Biochemist: The target is a DUF6471 domain-containing protein from Burkholderiales, possibly just one domain of it.

Target sequence: MNWHEQAKQVLRAELVRRGVSVPELAQRLSLLGLEEAPDSLAVKISRGRFQLSFFLQCMSAIGADSVMIGVPRDDHQGEERENTNAPALKAKGNRPASS

Starting nanobody, numbered sequentially: QVQLQESGGGLVQAGGSLRLSCAASGSTSNILYVGWYRQAPGKEREQVAGINRFGVTNYADSVKGRFTISRDNDTVYLQMNSLKPEDTAVYYCAAVVIDRSRGNKLTRYWGQGTQVTVSS

Co-folded model of the target and the binder:
């Protein structure tokens, strides 16, 4: 399992869920004092090497007060994972629905 | 929905200090970020400092070490020390507000501005 690809997909999924493009995210982050060109932002997201703090800034910018993240079960490095939900740990009714 | 009132501007000699205030009223619970901006005659408006709702701050290089942004409840302050004639400008505060009823749209609201004049 490529953990950077998983991080990338988690962030992109939240953007898609809320209908926010990368250029729109860049505009939102700029309003909040984090200047980053849309192309640079796209590369950062694509690499999946961003810190959790950056992920949280993005969630704040798109109004996501809470996010449920599925952790893959097929990762043999983490055999003792505590997850009973599918798909890959998604919990029923725990959608990020802040308002 | 958010109104901003700047105060504290004025005339000060070079090397002096001023403290600007930005009082927010209205629907303030959805403010994500407050920034101070300035615009000198014939120049574009530039950001000077900002503070988010968690207290994390940012500054323009031209003011680092001289200006300090802070917040107390719904009022954001800009402490300006060691003022230079180059700091002469109209200073604006702006608040970025999230509208959760309109798809989490972000809107920036501006204050009216307060004049700061630094004489040599």
């Amino acid at each position: 399992m490529n953990w950077h690809e998983q991080a990338k997909q988690v962030l992109r999924a939240e953007l898609v869920r809320r209908g926010v493009s990368v250029p729109e995210l860049a505009q939102r982050l700029s309003l909040l004092g984090l200047e980053e060109a849309p192309d640079s932002l796209a590369v950062k997201i694509s690499r999946g090497r961003f810190q959790l703090s950056f992920f949280l800034q993005c969630m704040s910018a798109i109004g996501a007060d809470s996010v449920m993240i599925g952790v893959p079960r097929d990762d043999h490095q983490g055999e003792e994972r505590e997850n009973t939900n599918a798909p890959a740990l998604k919990a029923k009714g725990n959608r990020p629905a802040s308002s | 929905q958010v109104q901003l009132q700047e105060s504290g501007g004025g005339l000060v000699q070079a090397g002096g200090s001023l403290r600007l205030s930005c009082a927010a009223s209205g629907s303030t619970s959805n403010i994500l970020y407050v920034g101070w901006y300035r615009q000198a005659p014939g120049k574009e408006r530039e950001q000077v400092a900002g503070i988010n709702r968690f207290g994390v701050t940012n500054y323009a290089d031209s003011v680092k070490g001289r200006f300090t942004i802070s917040r107390d409840n719904d009022t954001v302050y800009l402490q300006m020390n060691s003022l230079k004639p180059e700091d002469t400008a109209v200073y604006y505060c702006a608040a970025v507000v999230i509208d959760r009823s309109r798809g989490n749209k972000l809107t920036r609201y501006w204050g009216q501005g307060t004049q700061v004049t630094v004489s040599s």

Structural biologist: All structures and outcomes here are computed, not measured, with each substitution's effect inferred from how a structure prediction model scores the interface.

Biochemist: What does the nanobody mutant Val34Thr/Asn52Ser/Val56Phe/Gly103Ser do?

Structural biologist: Predicted affinity rises, and it becomes the baseline. In the binder's CDR2, Val56 has no stable contact, whereas the larger Phe56 rests against target Ser53, Leu56 and Gln57. That added packing may explain the gain, though it isn't isolated. Binder positions 34 and 52 lack steady contacts before and after, and 103 only grazes target Arg28.

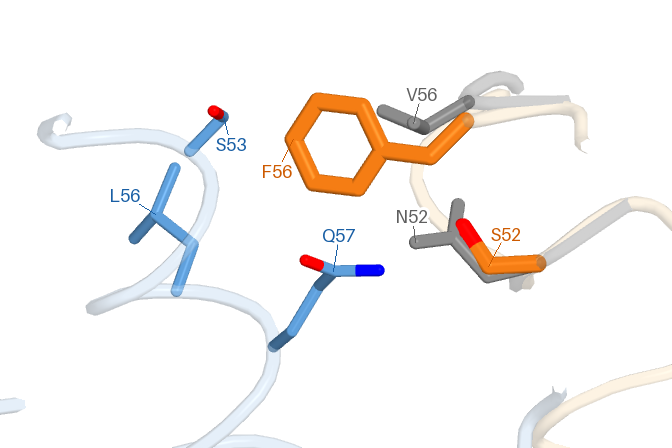
Val56Phe and Asn52Ser near target Ser53, Leu56 and Gln57, with old side chains gray, new ones orange and target residues blue. The close-ups each come from a single predicted structure, whose polar contacts are dashed; the text follows the consensus of the predictions, so the two can differ.

Biochemist: How about Tyr33Gln/Phe54Gln?

Structural biologist: Computed binding goes down sharply, and the model can't place the binder reliably. In the baseline, Tyr33 of CDR1 lies against target Leu32 and Gly33, while Phe54 of CDR2 just brushes target Ser60. Trading both rings for polar amides may leave too little nonpolar surface.

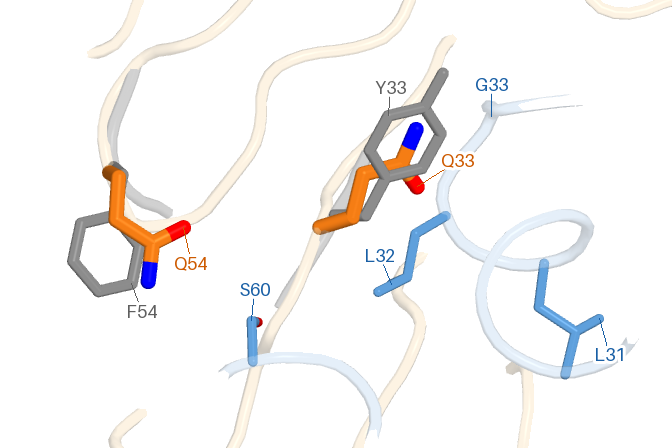
Tyr33Gln and Phe54Gln beside target Leu31, Leu32, Gly33 and Ser60.

Biochemist: And Asn58Thr/Val96Phe/Arg100Pro?

Structural biologist: It is inferior by the score, and docks differently. Binder position 58 loses contact with target Gly33. In CDR3, Val96 touches target Leu31 and Leu32, but Phe96 reaches only Leu31. Binder Arg100 forms a salt bridge with target Asp65 and a hydrogen bond to the Gly63 backbone, and proline can supply neither. Any of these losses could matter.

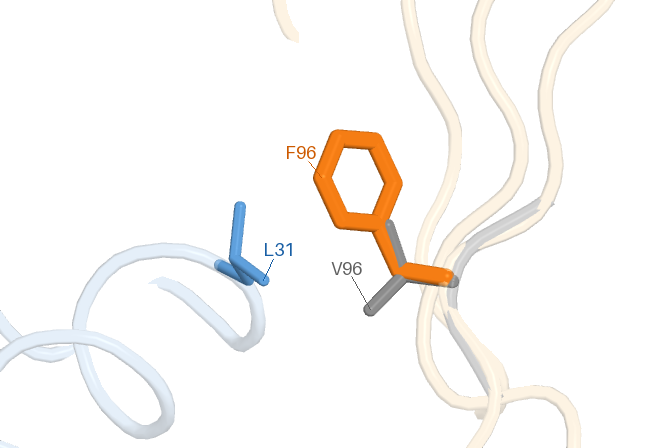
Val96Phe next to target Leu31.

Biochemist: What happens with Tyr33Trp/Phe56Tyr?

Structural biologist: The modelled interaction gets much weaker. Binder Trp33 keeps tyrosine's packing and adds a hydrogen bond to the backbone of target Leu32. Binder Tyr56, however, retains only target Gln57, letting go of Ser53 and Leu56. Its hydroxyl may suit that patch poorly, but the contacts hardly explain so large a drop.

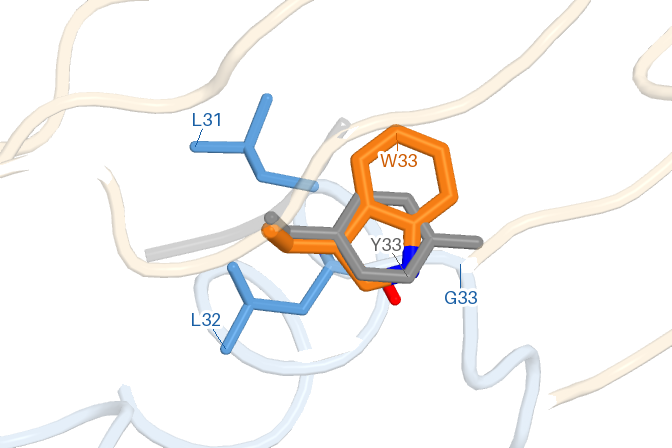
Tyr33Trp with target Leu31, Leu32 and Gly33.

Biochemist: Where does Leu32Val/Tyr33Ile/Leu106Pro land?

Structural biologist: Far below the baseline in predicted affinity, with no trustworthy pose. Binder Leu32 touches the target only lightly, but Tyr33 covers target Leu32 and Gly33, and Leu106 of CDR3 leans on Arg28 and Leu31 in a target helix. Beta-branched residues could reshape CDR1, and proline could distort CDR3.

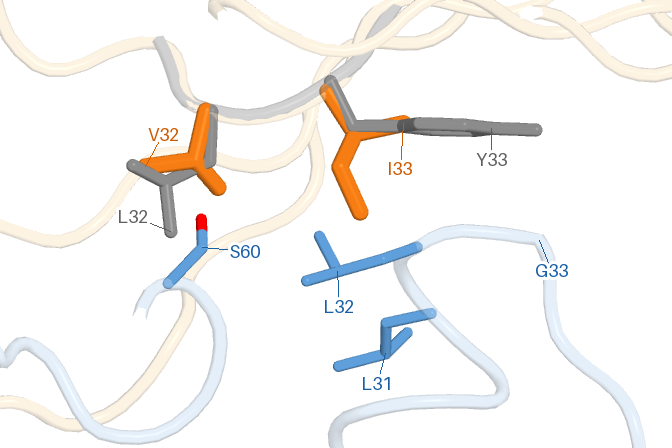
Tyr33Ile and Leu32Val, laid onto the baseline pose, near target Leu31, Leu32, Gly33 and Ser60.

Biochemist: What about Tyr33Arg/Val97Ala?

Structural biologist: Computed binding goes up, making this the new baseline. Binder Arg33 leaves tyrosine's spot on target Leu32 and Gly33 to lie against Leu31 and hydrogen-bond to its backbone. Position 97 has no steady contact either way.

The pose also shifts. Binder Ser52 now touches target Leu32 and hydrogen-bonds to its backbone, and binder Arg53 bonds to the backbone of target Ser60. Meanwhile, binder Val96 loses both target leucines, and Phe56 loses target Ser53. The better seating of CDR2 may outweigh those losses.

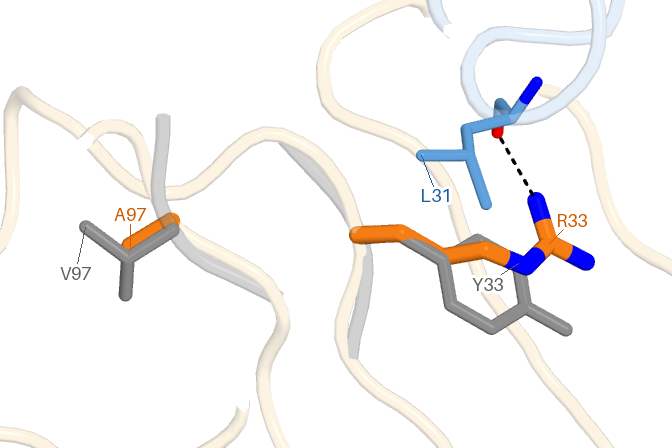
Tyr33Arg and Val97Ala, shown with target Leu31.

Biochemist: How does Phe54Thr/Leu106Trp compare?

Structural biologist: It is far inferior by the score, and its placement is uncertain. In the shifted baseline, binder Phe54 nestles among target Leu32, Leu34, Gln57 and Ser60, a partly hydrophobic patch that threonine is probably too small to cover. Tryptophan might also crowd target Arg28, where binder Leu106 rests.

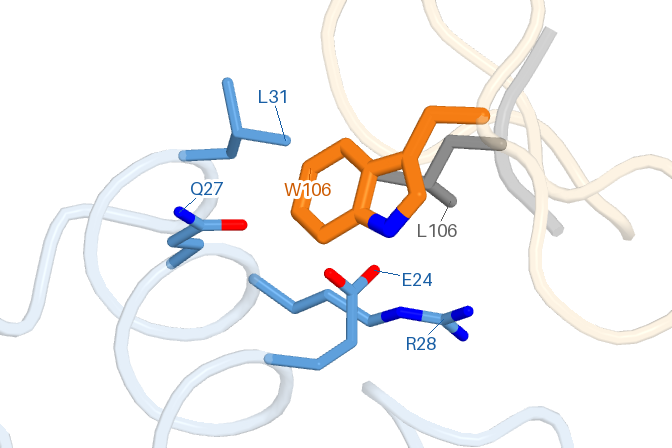
Leu106Trp, laid onto the baseline pose, near target Glu24, Gln27, Arg28 and Leu31.

Biochemist: And Ser52Thr/Phe54Val/Phe56Tyr/Ile98Val?

Structural biologist: Predicted affinity falls steeply, and no dependable pose emerges. The substitutions look mild, but each alters a contact: binder Ser52 with target Leu32, Phe54 with its patch, Phe56 with target Gly33, and Ile98 with target Ile62. Both valines remove hydrophobic bulk, which may be the cost.

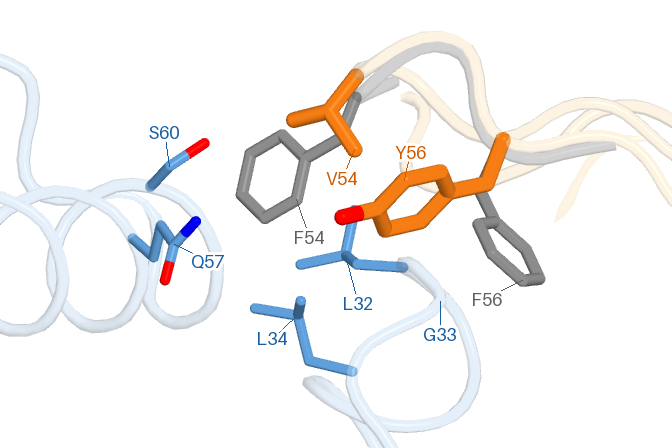
Phe54Val and Phe56Tyr, laid onto the baseline pose, by target Leu32, Gly33, Leu34, Gln57 and Ser60.

Biochemist: What does Phe54Leu/Ser103Gly give?

Structural biologist: A much weaker modelled interaction. Binder Leu54 still meets target Leu32 and Leu34 but no longer reaches Gln57 or Ser60. Position 103 merely skims target Arg18 in both designs, so the lost ring is the likelier cause, although glycine could loosen CDR3. Hydrophobicity alone seems insufficient at 54.

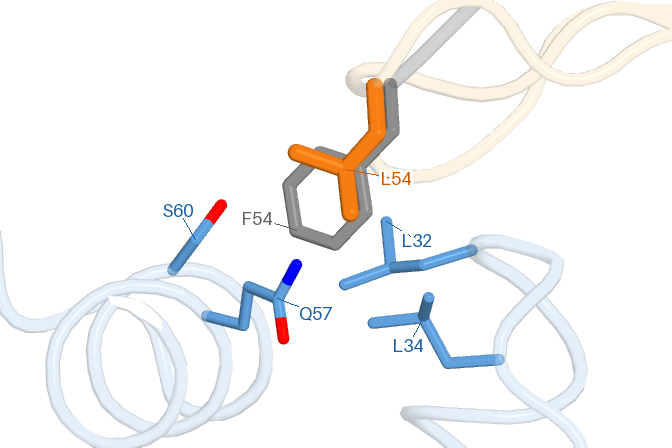
Phe54Leu among target Leu32, Leu34, Gln57 and Ser60.

Biochemist: What of Ser52Leu/Phe54Leu/Arg100His?

Structural biologist: Computed binding drops a long way, leaving the pose unresolved. Besides losing the ring at 54, the binder gives up the small hydroxyl side chain of Ser52, beside target Leu32. Histidine is shorter than arginine and mostly neutral, so it is probably a poor partner for target Asp65.

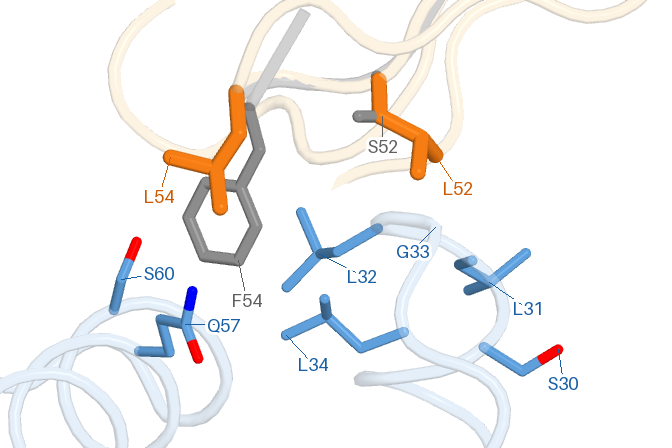
Phe54Leu and Ser52Leu, laid onto the baseline pose, near target Leu32, Leu34, Gln57 and Ser60.

Biochemist: How does Arg33Lys/Thr107Ala/Arg108Gln fare?

Structural biologist: It is superior by the score and takes over as the baseline. Binder Lys33 keeps the packing on target Leu31 without arginine's backbone hydrogen bond, so that bond appears dispensable. Binder Leu32 and Val96 now also reach target Leu31, perhaps because lysine's slimmer tip leaves room. Positions 107 and 108 have no stable contacts before or after, though they could contribute indirectly.

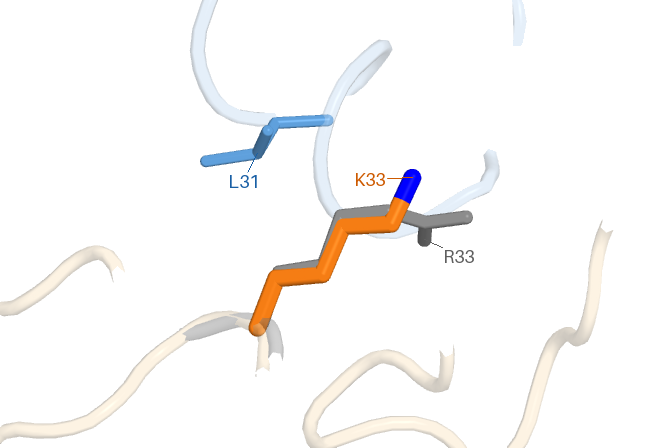
Arg33Lys against target Leu31.

Biochemist: And Leu32Phe/Ser52Gly/Leu106Trp?

Structural biologist: The modelled interaction weakens greatly, with no convincing pose. Binder Leu32 fits against target Leu31 and Leu32, and binder Leu106 against Arg28, so bigger rings may overfill both sites. Glycine also removes the side chain of binder Ser52, which sits against target Leu32.

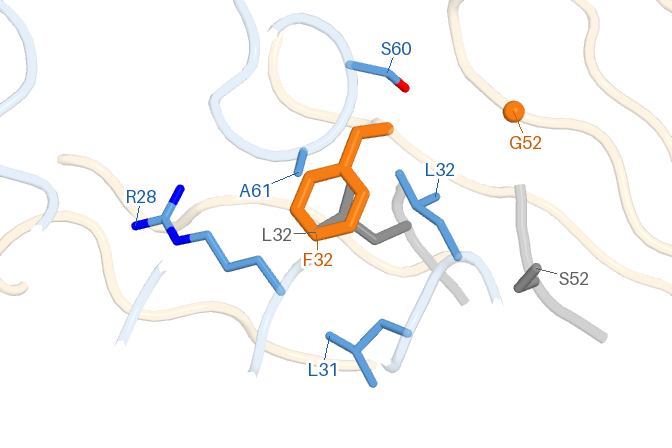
Leu32Phe and Ser52Gly near target Arg28, Leu31, Leu32, Ser60 and Ala61.

Biochemist: What comes of Arg100Thr/Asn104Thr/Leu106Phe?

Structural biologist: Predicted affinity falls substantially. Binder Thr100 loses arginine's links to target Gly63 and Asp65, and Thr104 lacks the hydrogen bond that Asn104 makes through its backbone to target Arg28. Binder Phe106 spreads from Arg28 onto Gln27 and Leu31, while Ile98 moves from target Ile62 to Arg28, and Val96 comes off Leu31. The extra packing apparently can't make up for the lost anchors.

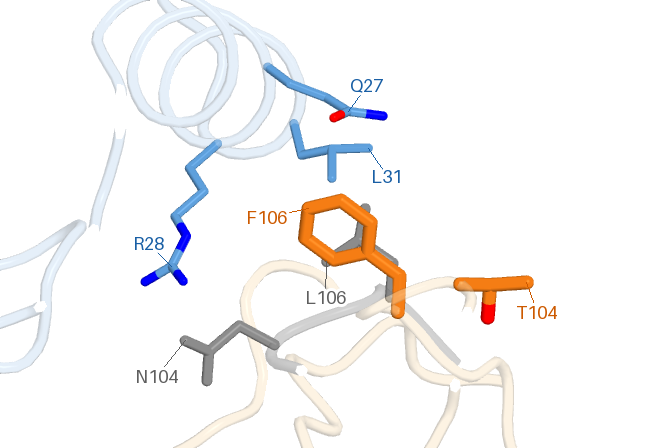
Leu106Phe and Asn104Thr with target Gln27, Arg28 and Leu31.

Biochemist: What about Ser52Met/Leu106Ile?

Structural biologist: It is heavily inferior by the score, and the model settles on no pose. Methionine may be too bulky where binder Ser52 approaches the backbone of target Leu32. Isoleucine branches earlier than leucine and could fit target Arg28 less well, but the effects can't be separated.

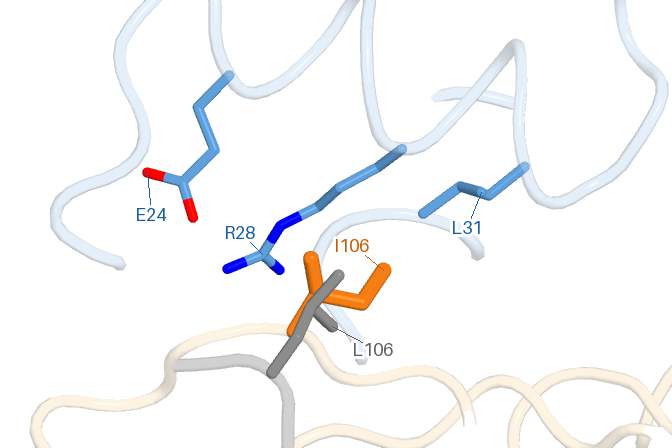
Leu106Ile near target Glu24, Arg28 and Leu31.

Biochemist: And Phe54Ser/Phe56Leu?

Structural biologist: Computed binding goes far down. Binder Ser54 only grazes target Leu32, vacating the patch that phenylalanine fills. Binder Leu56 keeps target Gly33 but loses Leu34. Binder Ser52 also loses its hydrogen bond, and binder Leu32 and Val96 leave target Leu31, suggesting that the rings hold their neighbours in place.

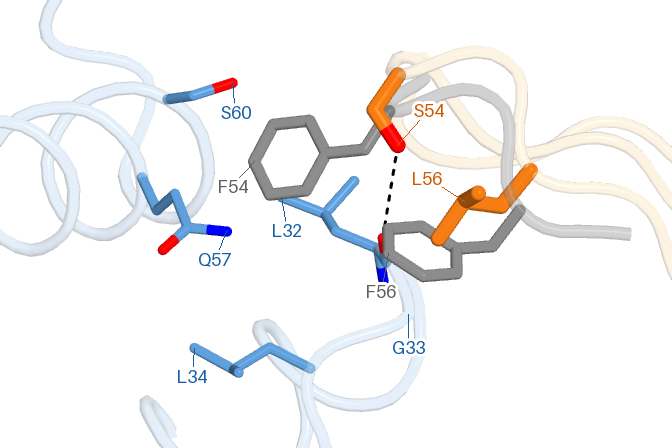
Phe54Ser and Phe56Leu beside target Leu32, Gly33, Leu34, Gln57 and Ser60.

Biochemist: How does Ser52Phe/Ile98Ser do?

Structural biologist: The modelled interaction is far weaker, and the docking is unreliable. A ring replacing binder Ser52 could collide with the target around Leu32, while serine at 98 offers little for target Ile62 to pack against.

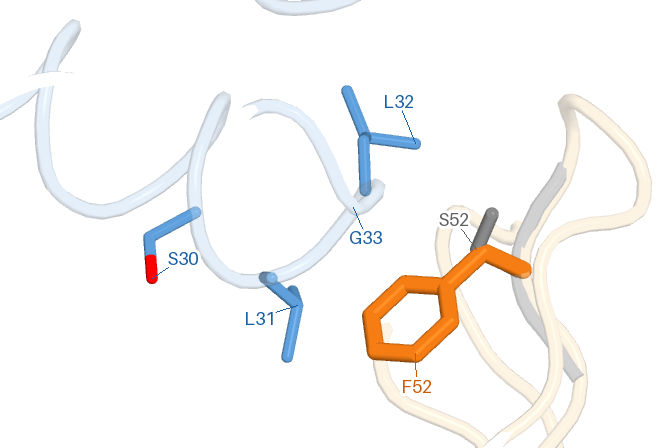
Ser52Phe, laid onto the baseline pose, near target Ser30, Leu31, Leu32 and Gly33.

Biochemist: What happens with Ser52Asp/Phe54Ser/Phe56Leu/Arg100Gln?

Structural biologist: Predicted affinity plunges, again without a credible pose. It repeats the unfavorable pair at binder 54 and 56, so it says little about the other substitutions. Still, aspartate normally can't donate a hydrogen bond to target Leu32's carbonyl, and neutral glutamine can't form a salt bridge with target Asp65.

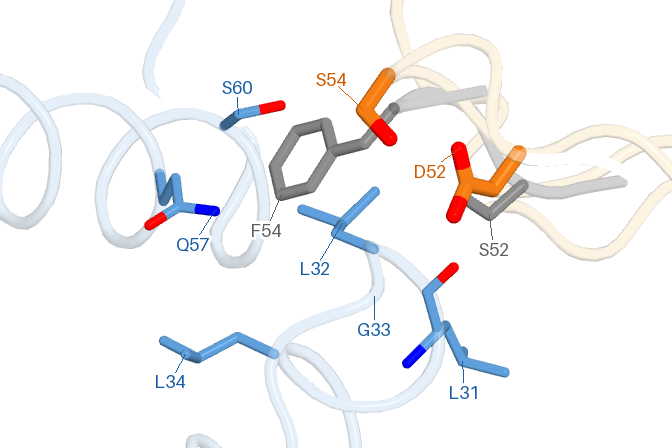
Ser52Asp and Phe54Ser near target Leu31, Leu32, Gly33, Leu34, Gln57 and Ser60.

Biochemist: Which design is best overall?

Structural biologist: The baseline carrying Tyr33Lys/Val34Thr/Asn52Ser/Val56Phe/Val97Ala/Gly103Ser/Thr107Ala/Arg108Gln. It is far superior to the start by the score, and its interface is confidently predicted.

Final sequence: QVQLQESGGGLVQAGGSLRLSCAASGSTSNILKTGWYRQAPGKEREQVAGISRFGFTNYADSVKGRFTISRDNDTVYLQMNSLKPEDTAVYYCAAVAIDRSRSNKLAQYWGQGTQVTVSS

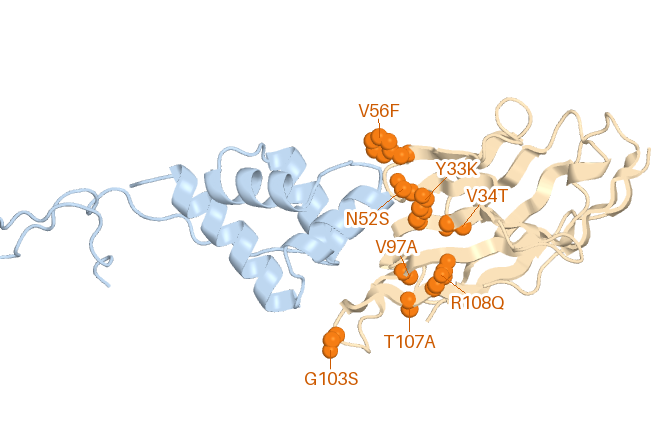
The final complex, with the target pale blue, the binder pale orange and side chains that differ from the start as orange spheres.

Biochemist: So what does this target want from a binder?

Structural biologist: The predictions favor close packing around target Leu31 through Leu34, flanked by polar anchors. In CDR2, that means phenylalanines at 54 and 56, a small serine at 52 bonding to target Leu32's backbone, and Arg53 bonding to target Ser60. Binder Leu32, Val96 and a long, flexible Lys33 cover target Leu31. In CDR3, Arg100 supplies the positive charge for target Asp65 and bonds to Gly63, Ile98 meets target Ile62, and the Asn104 backbone and Leu106 hold target Arg28.

They disfavor shrinking binder Phe54, swapping Phe56 for tyrosine or leucine, replacing Ser52 or Leu106, and removing the charge at 100. Every mutant carries several substitutions, so these preferences for individual positions remain inferences.